Lecture notes: a designed minibinder against a SnoaL-like domain

The target is a bacterial SnoaL-like domain-containing protein, and the binder is a small helical protein of 89 residues.

Target sequence: MRILSIDVSDEEIKNMVIEWNELLAVEKYEEALSMFSSDNLEAEWTPDLLEQAVYGYGVIGYTREEIKEMFGPEEYKITSIFDNKEKDKIINSIEVSRDLNFKDENVIGMVHYDCIPLNGELSDLTARFHIKKIDEKNITLKFLDLHVM
Starting binder sequence: LPKKITELRMQAQYYRDLVNAYEAGEANGGEDVDFGEVLHEIQRIVRKMSKKFNDPDYVNSLPEKDLEELRELYDLFEYLKGKLEEILS

Backbone model:
């Protein structure tokens, strides 16, 4: 789990999400999950479940055959931002929202990462993260899910 | 495009079910659901869809049937946004 200062810049948060993408681009699902808080998750993410979520275009709980029926025979993998000719669009799609007042007072913001590159092309897949306050000086990110936006 | 429409419809139905359950006084009427977070997500969806509808190249690239479905989904998200704003007022 990576710990950031509460005064961290949006750019540093975006860089953390970029690193997450690059780990997934080389299929290091466990390392990608270890970057983030897993505390108090109702659904525990595993490397296999994250790979399933990517393969299923954000949909989990279905067999590979069912996913192929829904989305066709293509197998989806996250690919490198830096190998993509539209890398600037992908990087600019990472949106940091702060000063949010949700019911959980420790959730002080969100990160949305749209246009996730799948199989070398931009997609409608979005990753969502909470920005969680650990204490008065420190925050972490918590990976929530993948879904279409 | 069919993948996007399918996923947006699933999201819209999920949010509609949350609002309907709240209005009916059911168990998920705010205890386990953060409607502030839900509103924030719907606001993002509405903003991004509005941007795309204002892009003539995007609009002209779509079959009319798909554009109609997307517009119906947009209207549903706008409706749900209004309901959530009432819930949180």
């Amino acid at each position: 789990m990576r710990i950031l200062s509460i005064d961290v810049s949006d750019e540093e948060i975006k860089n953390m999400v970029i690193e997450w993408n690059e780990l997934l681009a080389v299929e290091k699902y466990e390392e990608a999950l270890s970057m983030f808080s897993s505390d108090n998750l109702e659904a525990e993410w595993t490397p296999d479940l994250l790979e399933q979520a990517v393969y299923g275009y954000g949909v989990i709980g279905y067999t590979r055959e069912e996913i192929k029926e829904m989305f066709g025979p293509e197998e989806y993998k996250i690919t490198s931002i830096f190998d993509n000719k539209e890398k600037d669009k992908i990087i600019n799609s990472i949106e940091v929202s702060r000063d949010l007042n949700f019911k959980d007072e420790n959730v002080i913001g969100m990160v949305h990462y749209d246009c996730i590159p799948l199989n070398g092309e931009l997609s409608d897949l979005t990753a969502r993260f909470h920005i969680k306050k650990i204490d008065e000086k420190n925050i972490t990110l918590k990976f929530l899910d993948l879904h279409v936006m | 495009l069919p993948k996007k429409i399918t996923e947006l419809r699933m999201q819209a139905q999920y949010y509609r079910d949350l609002v309907n359950a709240y209005e009916a006084g059911e168990a998920n009427g705010g205890e386990d659901v953060d409607f502030g977070e839900v509103l924030h997500e719907i606001q993002r969806i509405v903003r991004k869809m509005s941007k795309k509808f204002n892009d003539p190249d995007y609009v002209n690239s779509l079959p009319e049937k798909d554009l109609e479905e997307l517009r119906e989904l947009y209207d549903l998200f706008e409706y749900l946004k209004g309901k959530l704003e009432e819930i949180l007022s």

The structures and the outcomes below were all computed; when these notes speak of binding, they report a model's prediction, not a measurement.

The site on the target combined three kinds of surface. Helix and loop residues G56, Y57, V59, F71 and Y76 formed a largely aromatic and apolar patch. Strand residues E95, H112, D114, R128 and H130 supplied charged and polar groups, with M110 among them. Loop residues L100, F102 and K103 lined one edge, while D124, V148 and M149 lay at another part of the site.

The starting binder met this surface with helix 1, helix 2 and the loop between them. In helix 1, binder K3 packed against target Y57, F71 and Y76, and binder K4 formed a salt bridge with target D124. In the loop, the side chain of binder D34 hydrogen-bonded to the backbone of target K103. In helix 2, binder E37 and E41 faced target H130 and R128, and binder H40 lay against L100 and F102. Further along, binder R44, R47, K48 and K52 paired with target acids E95, D114 and D124.

Each mutant below carried one replacement and was compared with the working design, meaning the best version so far. A replacement was kept only if it ranked better.

Mutant 1. L88->E, in helix 4 of the binder, left predicted binding essentially unchanged, and the working design kept L88. Neither side chain had a steady contact with the target. Binder E7 picked up packing against target V59, but with no change in rank. Position 88 appeared to lie too far from the interface for the added charge to matter much.

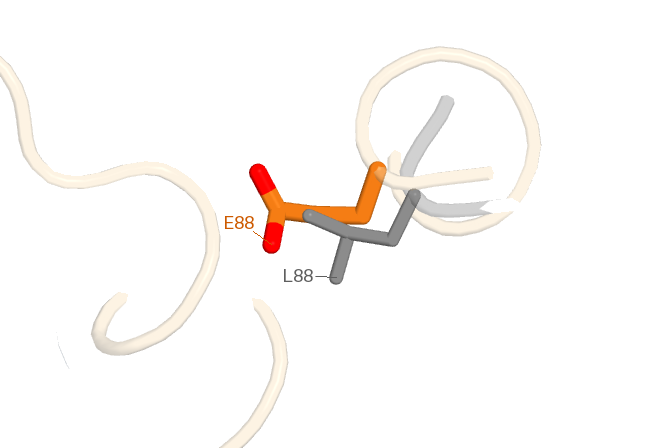
Close-up of L88->E, with the old side chain in gray and the new one in orange; no target residue (blue) is close enough to be drawn. Dashes in these pictures mark polar contacts in a single prediction; a bond that most other predictions lack is treated as absent in the text.

Mutant 2. V33->Y, in the loop before helix 2, ranked about level with the working design and was not carried forward. V33 had only grazed target K103, and Y33 did the same. The larger aromatic ring found no new partner, which may be why its size brought no predicted gain.

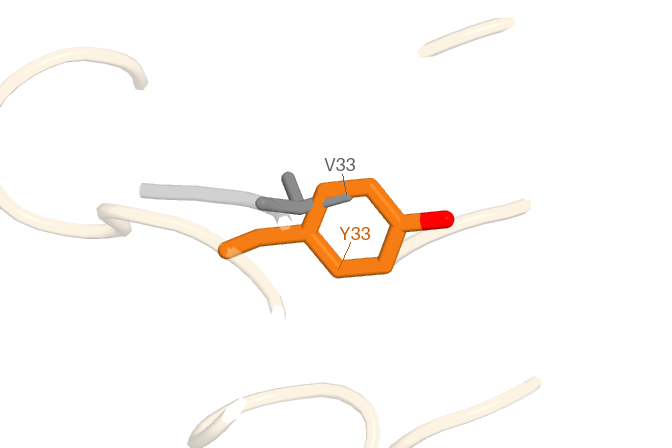
Close-up of V33->Y; no target residue is close enough to be drawn.

Mutant 3. E37->I, in helix 2, was predicted to impair binding, so E37 stayed. The glutamate had packed on target F102 and H130 and hydrogen-bonded to H130. I37 kept only the packing on F102. Nearby, binder H40 lost its packing on F102 and binder E41 its packing on R128. A likely reason is that an apolar side chain could not replace the charged, polar one beside H130.

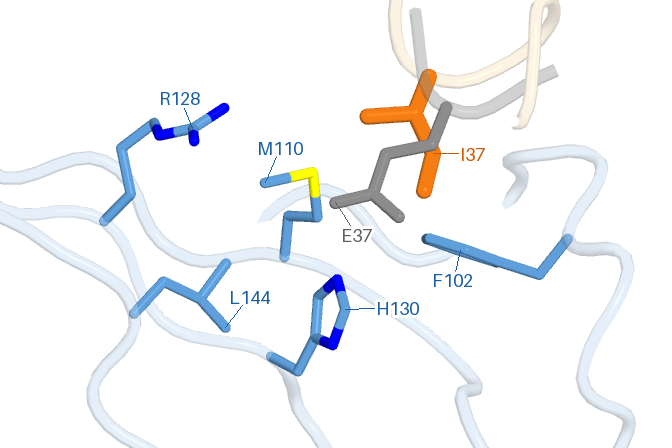
Close-up of E37->I, with target residues F102, M110, R128, H130 and L144.

Mutant 4. E37->L ranked worse than the working design, which again kept E37. The model gave no reliable placement for this mutant, so its contacts cannot be compared with the old ones. The result agreed with the isoleucine mutant, but the structure offered no explanation of its own.

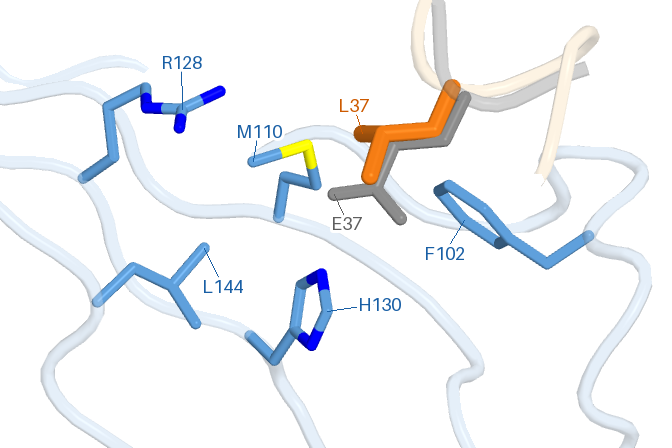
Close-up of E37->L, with target residues F102, M110, R128, H130 and L144.

Mutant 5. With E37->M, predicted binding was reduced, and the replacement was dropped. M37 still packed on target F102 but lost both the packing and the hydrogen bond to H130, and binder H40 let go of F102. Methionine is long and flexible but uncharged, so length alone did not seem to make up for the missing carboxylate.

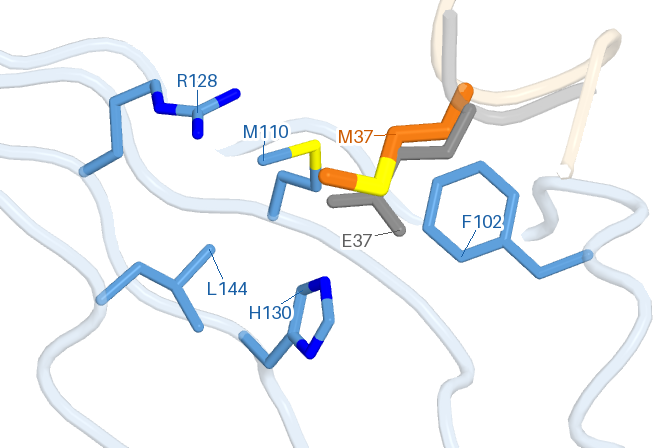
Close-up of E37->M, with target residues F102, M110, R128, H130 and L144.

Mutant 6. G36->N, near the start of helix 2, was predicted to improve binding and became part of the working design. G36 had lightly touched target F102; N36 lightly touched both N101 and F102. Asparagine may have helped by placing a polar side chain beside N101 where glycine had none, though such slight contacts explain the gain only weakly.

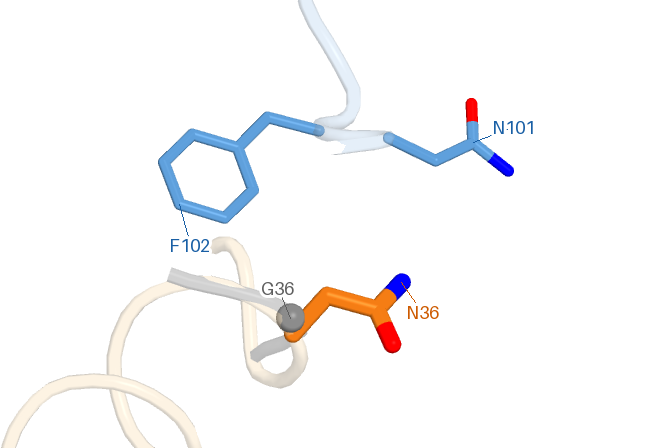
Close-up of G36->N, with target residues N101 and F102.

Mutant 7. D34->E, in the loop, produced no clear change in predicted binding, and D34 was retained. Both side chains packed on target F102 and K103 and hydrogen-bonded to the backbone of K103. Around them, binder N36 gained packing on F102 and binder E37 gained a salt bridge with R128 and packing on M110, while H40 lost F102. The shared negative charge probably accounts for the similar result.

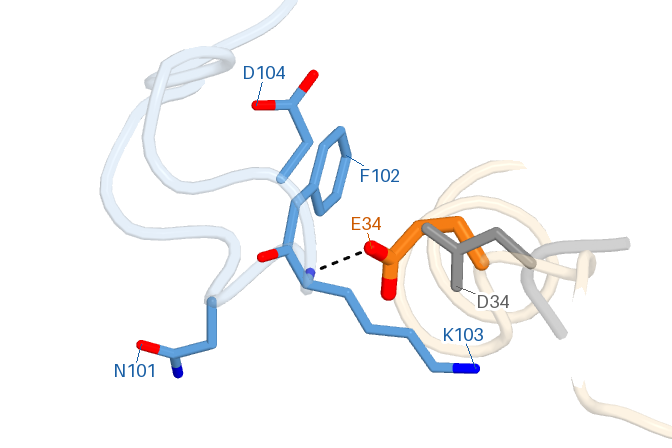
Close-up of D34->E, with target residues F102, K103, N101 and D104.

Mutant 8. H40->Y, in helix 2, ranked about the same as the working design, which kept H40. The histidine had packed on target L100 and F102. Y40 held both, added packing on M110 and formed a hydrogen bond with S97; the backbone of binder E31 also hydrogen-bonded to K103. These extra contacts would suggest a gain, so they do not explain the flat result.

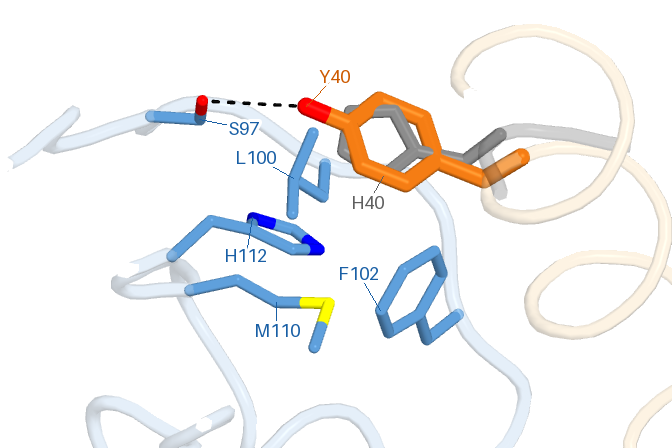
Close-up of H40->Y, with target residues S97, L100, F102, M110 and H112.

Mutant 9. E37->N was predicted to destabilize the complex and was not kept. N37 still packed on target F102 but lost the hydrogen bond to H130. New hydrogen bonds appeared elsewhere, from binder E7 to the backbone of V148, Q11 to H147 and R44 to H112. Against these, K3 lost its bond to the backbone of F71, E7 its packing on F71 and H40 its packing on F102. Asparagine is polar but shorter and uncharged, and one or both differences may have counted.

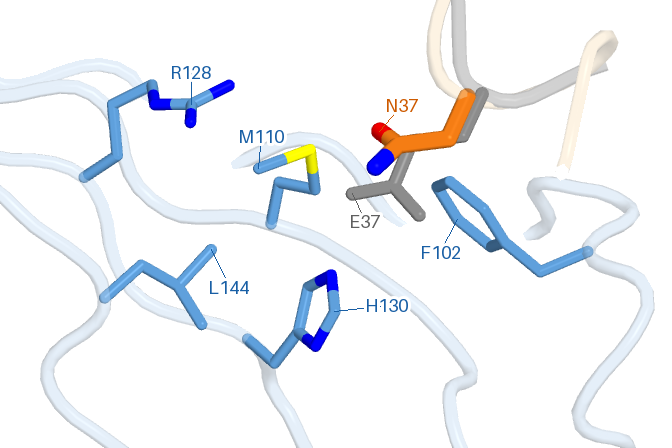
Close-up of E37->N, with target residues F102, M110, R128, H130 and L144.

Mutant 10. E37->Q also ranked worse, and the glutamate remained. This was the closest match in size: Q37 packed on target F102, kept the hydrogen bond to H130 and even added packing on M110. The one listed loss was binder E7's packing on F71. Since the main local contacts survived, the missing negative charge is the most plausible cause, in a region that includes target R128 and H130.

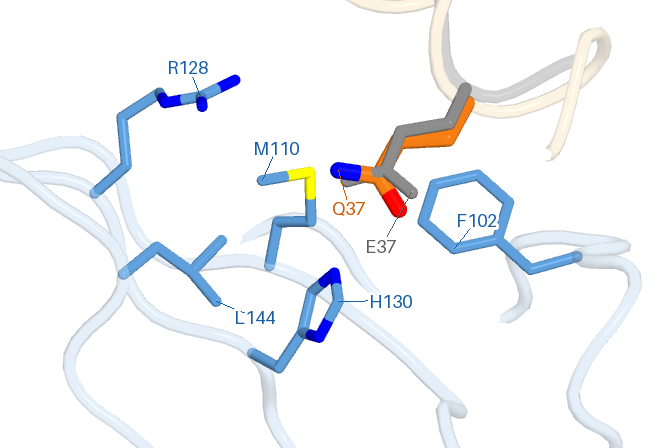
Close-up of E37->Q, with target residues F102, M110, R128, H130 and L144.

Mutant 11. E41->T, one turn further along helix 2, improved predicted binding and was carried forward. E41 had formed a salt bridge with target R128 and a hydrogen bond with H112, packing on both. T41 kept only a hydrogen bond to R128. Binder E7 moved from F71 to H147, with packing and a hydrogen bond there and another to the backbone of V148, while H40 lost L100. Losing a salt bridge would not normally suggest a gain, and the contacts do not settle why threonine ranked better.

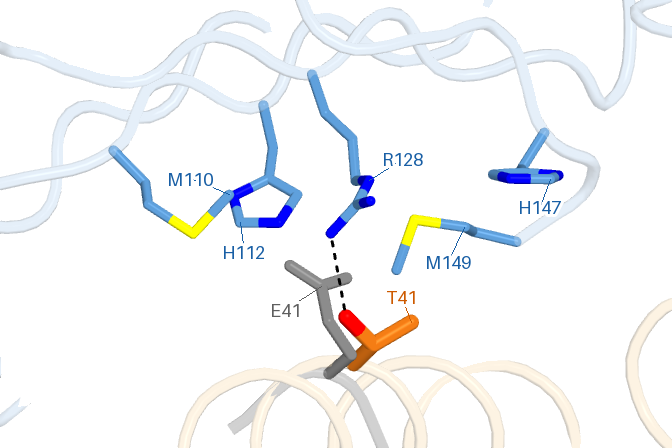
Close-up of E41->T, with target residues M110, H112, R128, H147 and M149.

Mutant 12. L8->W, in helix 1, was predicted to weaken binding, and L8 was restored. Both side chains packed on target V148, and W8 also hydrogen-bonded to its backbone. Binder R44, however, lost its packing on M149. Tryptophan is much larger than leucine, so crowding is a reasonable suspicion, though the contacts do not prove it.

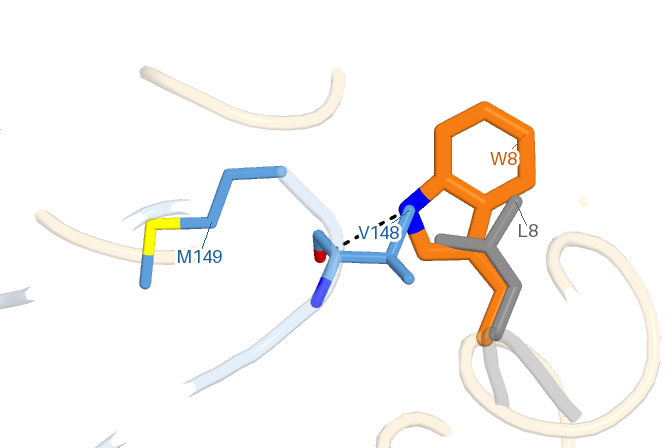
Close-up of L8->W, with target residues V148 and M149.

Mutant 13. L8->R ranked far worse in predicted binding and was rejected. The whole binder shifted in its predicted placement. R8 lost V148 and merely brushed target Y62, and binder K3 gave up its contacts with Y57 and Y76. Binder Y14 gained contacts with R128 and D145, evidently not enough to compensate. A charged side chain was probably a poor substitute for leucine against apolar V148.

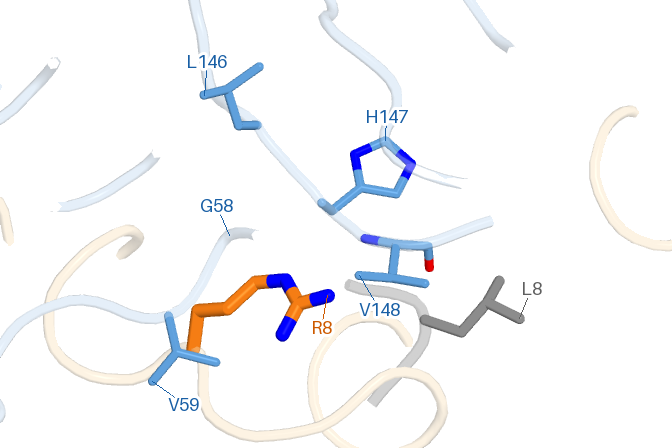
Close-up of L8->R, with the old binder laid onto the new pose and target residues G58, V59, L146, H147 and V148.

Mutant 14. I45->Q, in helix 2, was predicted to stabilize the complex and joined the working design. I45 and Q45 both packed on target M149. Elsewhere, binder E7 exchanged its contacts with H147 and the V148 backbone for packing on V59, Q11 took up a hydrogen bond with H147, and K52 regained its salt bridge with D124. The polar side chain may suit this edge better, but the local packing alone does not show why.

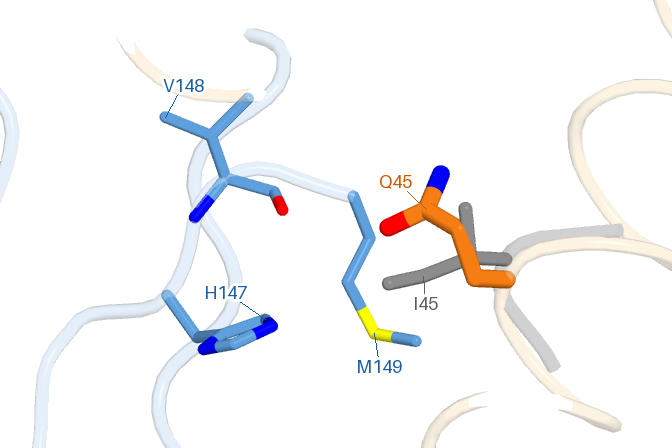
Close-up of I45->Q, with target residues H147, V148 and M149.

Mutant 15. H40->F ranked better than the working design and was kept. H40 had by then been packing only on target F102; F40 packed on L100, F102 and M110. An apolar aromatic ring is a natural match for those three residues. Y40 had reached them too without a predicted gain, but it was tried before T41 and Q45 were in place, so the two results are not a clean comparison.

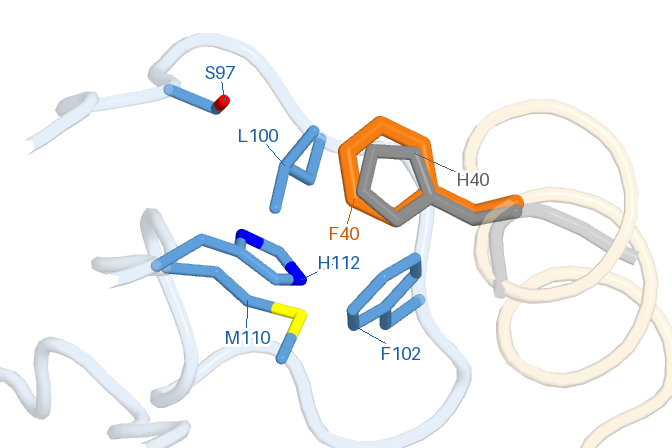
Close-up of H40->F, with target residues S97, L100, F102, M110 and H112.

Mutant 16. E7->I, in helix 1, left predicted binding about where it was, and E7 was retained. Both side chains packed on target Y57, V59, F71 and V148. Binder R44 gained a hydrogen bond to H112 but lost its salt bridge with D114; K4 lost packing on V148, and Q11 its bond to H147. The preserved packing suggests that charge at position 7 mattered little here.

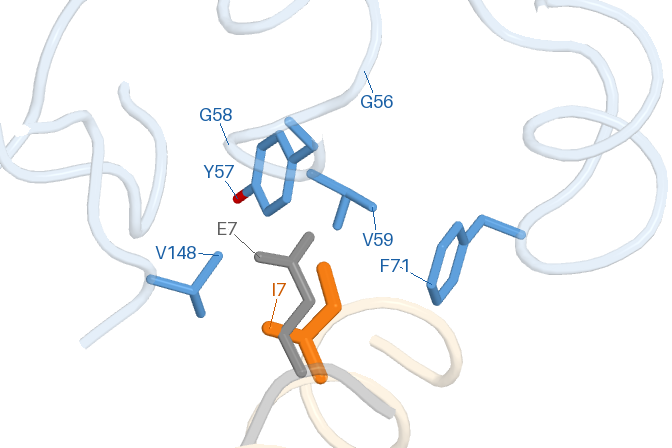
Close-up of E7->I, with target residues G56, Y57, G58, V59, F71 and V148.

Mutant 17. T41->L was predicted to impair binding, so the working design kept T41. The threonine had hydrogen-bonded to target R128; L41 instead packed on R128 and M110. Extra apolar contact did not pay, perhaps because leucine offers no polar group to a charged arginine.

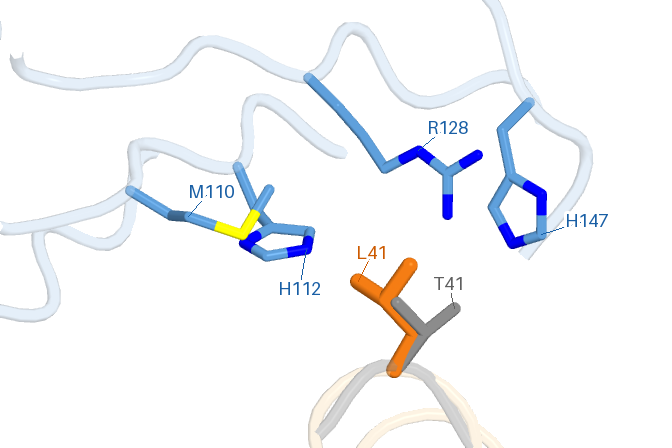
Close-up of T41->L, with target residues M110, H112, R128 and H147.

Mutant 18. P63->K, in a binder loop, made no appreciable difference to predicted binding and was not adopted. Neither proline nor lysine had a steady contact with the target. As at position 88, distance from the interface probably explains the indifference.

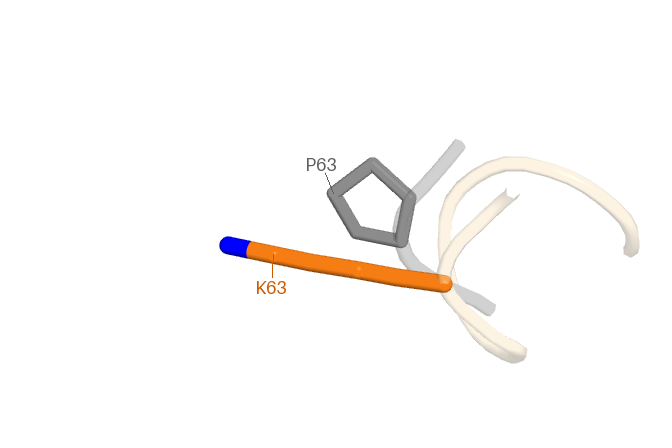
Close-up of P63->K; no target residue is close enough to be drawn.

Mutant 19. E7->D reduced predicted binding, and E7 stayed in place. D7 gave up packing on target Y57, V59 and F71, keeping V148 and gaining contacts with H147 and the V148 backbone. Binder K3 lost Y76 and turned to G56 and the backbone of Y55, P2 gained packing on F71, and Q11 lost its bond to H147. Aspartate keeps the charge but is shorter, so lost reach is the likely problem.

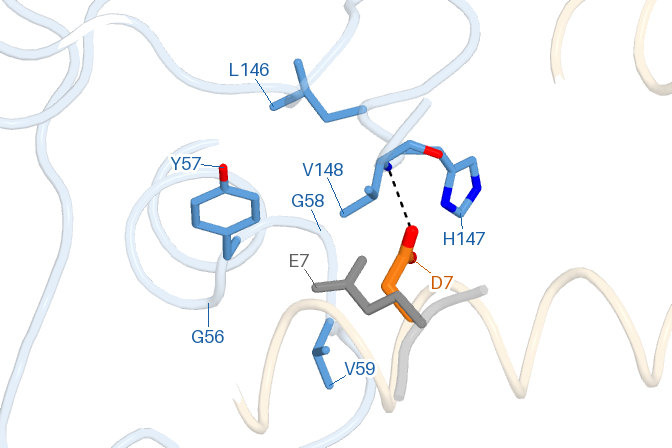
Close-up of E7->D, with target residues G56, Y57, G58, V59, L146, H147 and V148.

The best design overall was therefore the H40->F mutant, which also carried G36->N, E41->T and I45->Q. It ranked far better than the starting design in predicted binding, and its interface was modelled with confidence.

Final binder sequence: LPKKITELRMQAQYYRDLVNAYEAGEANGGEDVDFNEVLFTIQRQVRKMSKKFNDPDYVNSLPEKDLEELRELYDLFEYLKGKLEEILS

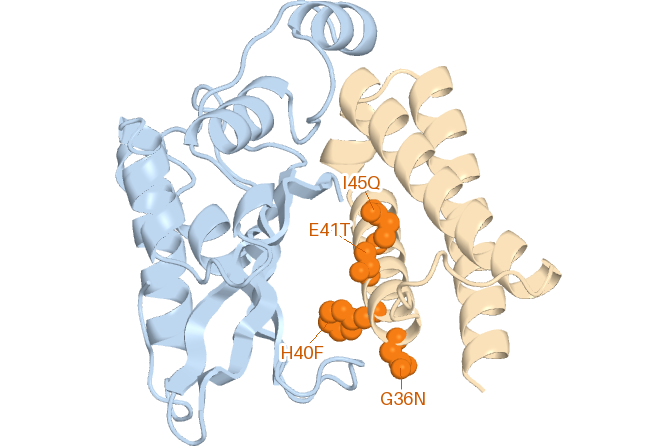
The whole final complex, with the target in pale blue, the binder in pale orange and the side chains that differ from the start as orange spheres.

What this target wants from a binder, as far as the predictions go, is a different chemistry at each part of the site. Near target H130 and R128, they favored glutamate at binder position 37. Isoleucine, leucine, methionine, asparagine and glutamine all ranked worse, so the negative charge looks important; aspartate was not tried there. Close by, at position 41, threonine was favored over both glutamate and leucine, which argues for a small polar side chain, although the reason remains unclear.

Against target L100, F102 and M110, the predictions favored phenylalanine at position 40 over histidine. Tyrosine's flat result came in an earlier background and leaves open how much the ring's polarity matters. At position 36, asparagine was preferred to glycine, and at position 34 either acid served to hold the backbone of K103.

In helix 1, position 8 favored leucine against V148: tryptophan ranked worse and arginine far worse, so bulk and especially charge are best avoided. Position 7 needs enough side chain to pack on Y57, V59 and F71; glutamate and isoleucine did about equally well, but aspartate fell short. At position 45, beside M149, glutamine was favored over isoleucine.

The basic residues K4, R44, R47, K48 and K52 matched the target's acids E95, D114 and D124 in the final model. Keeping them is sensible by charge, but none was varied, so their importance is untested. The replacements tried at positions 33, 63 and 88 changed little, and the predictions favor spending effort on the two contacting helices instead.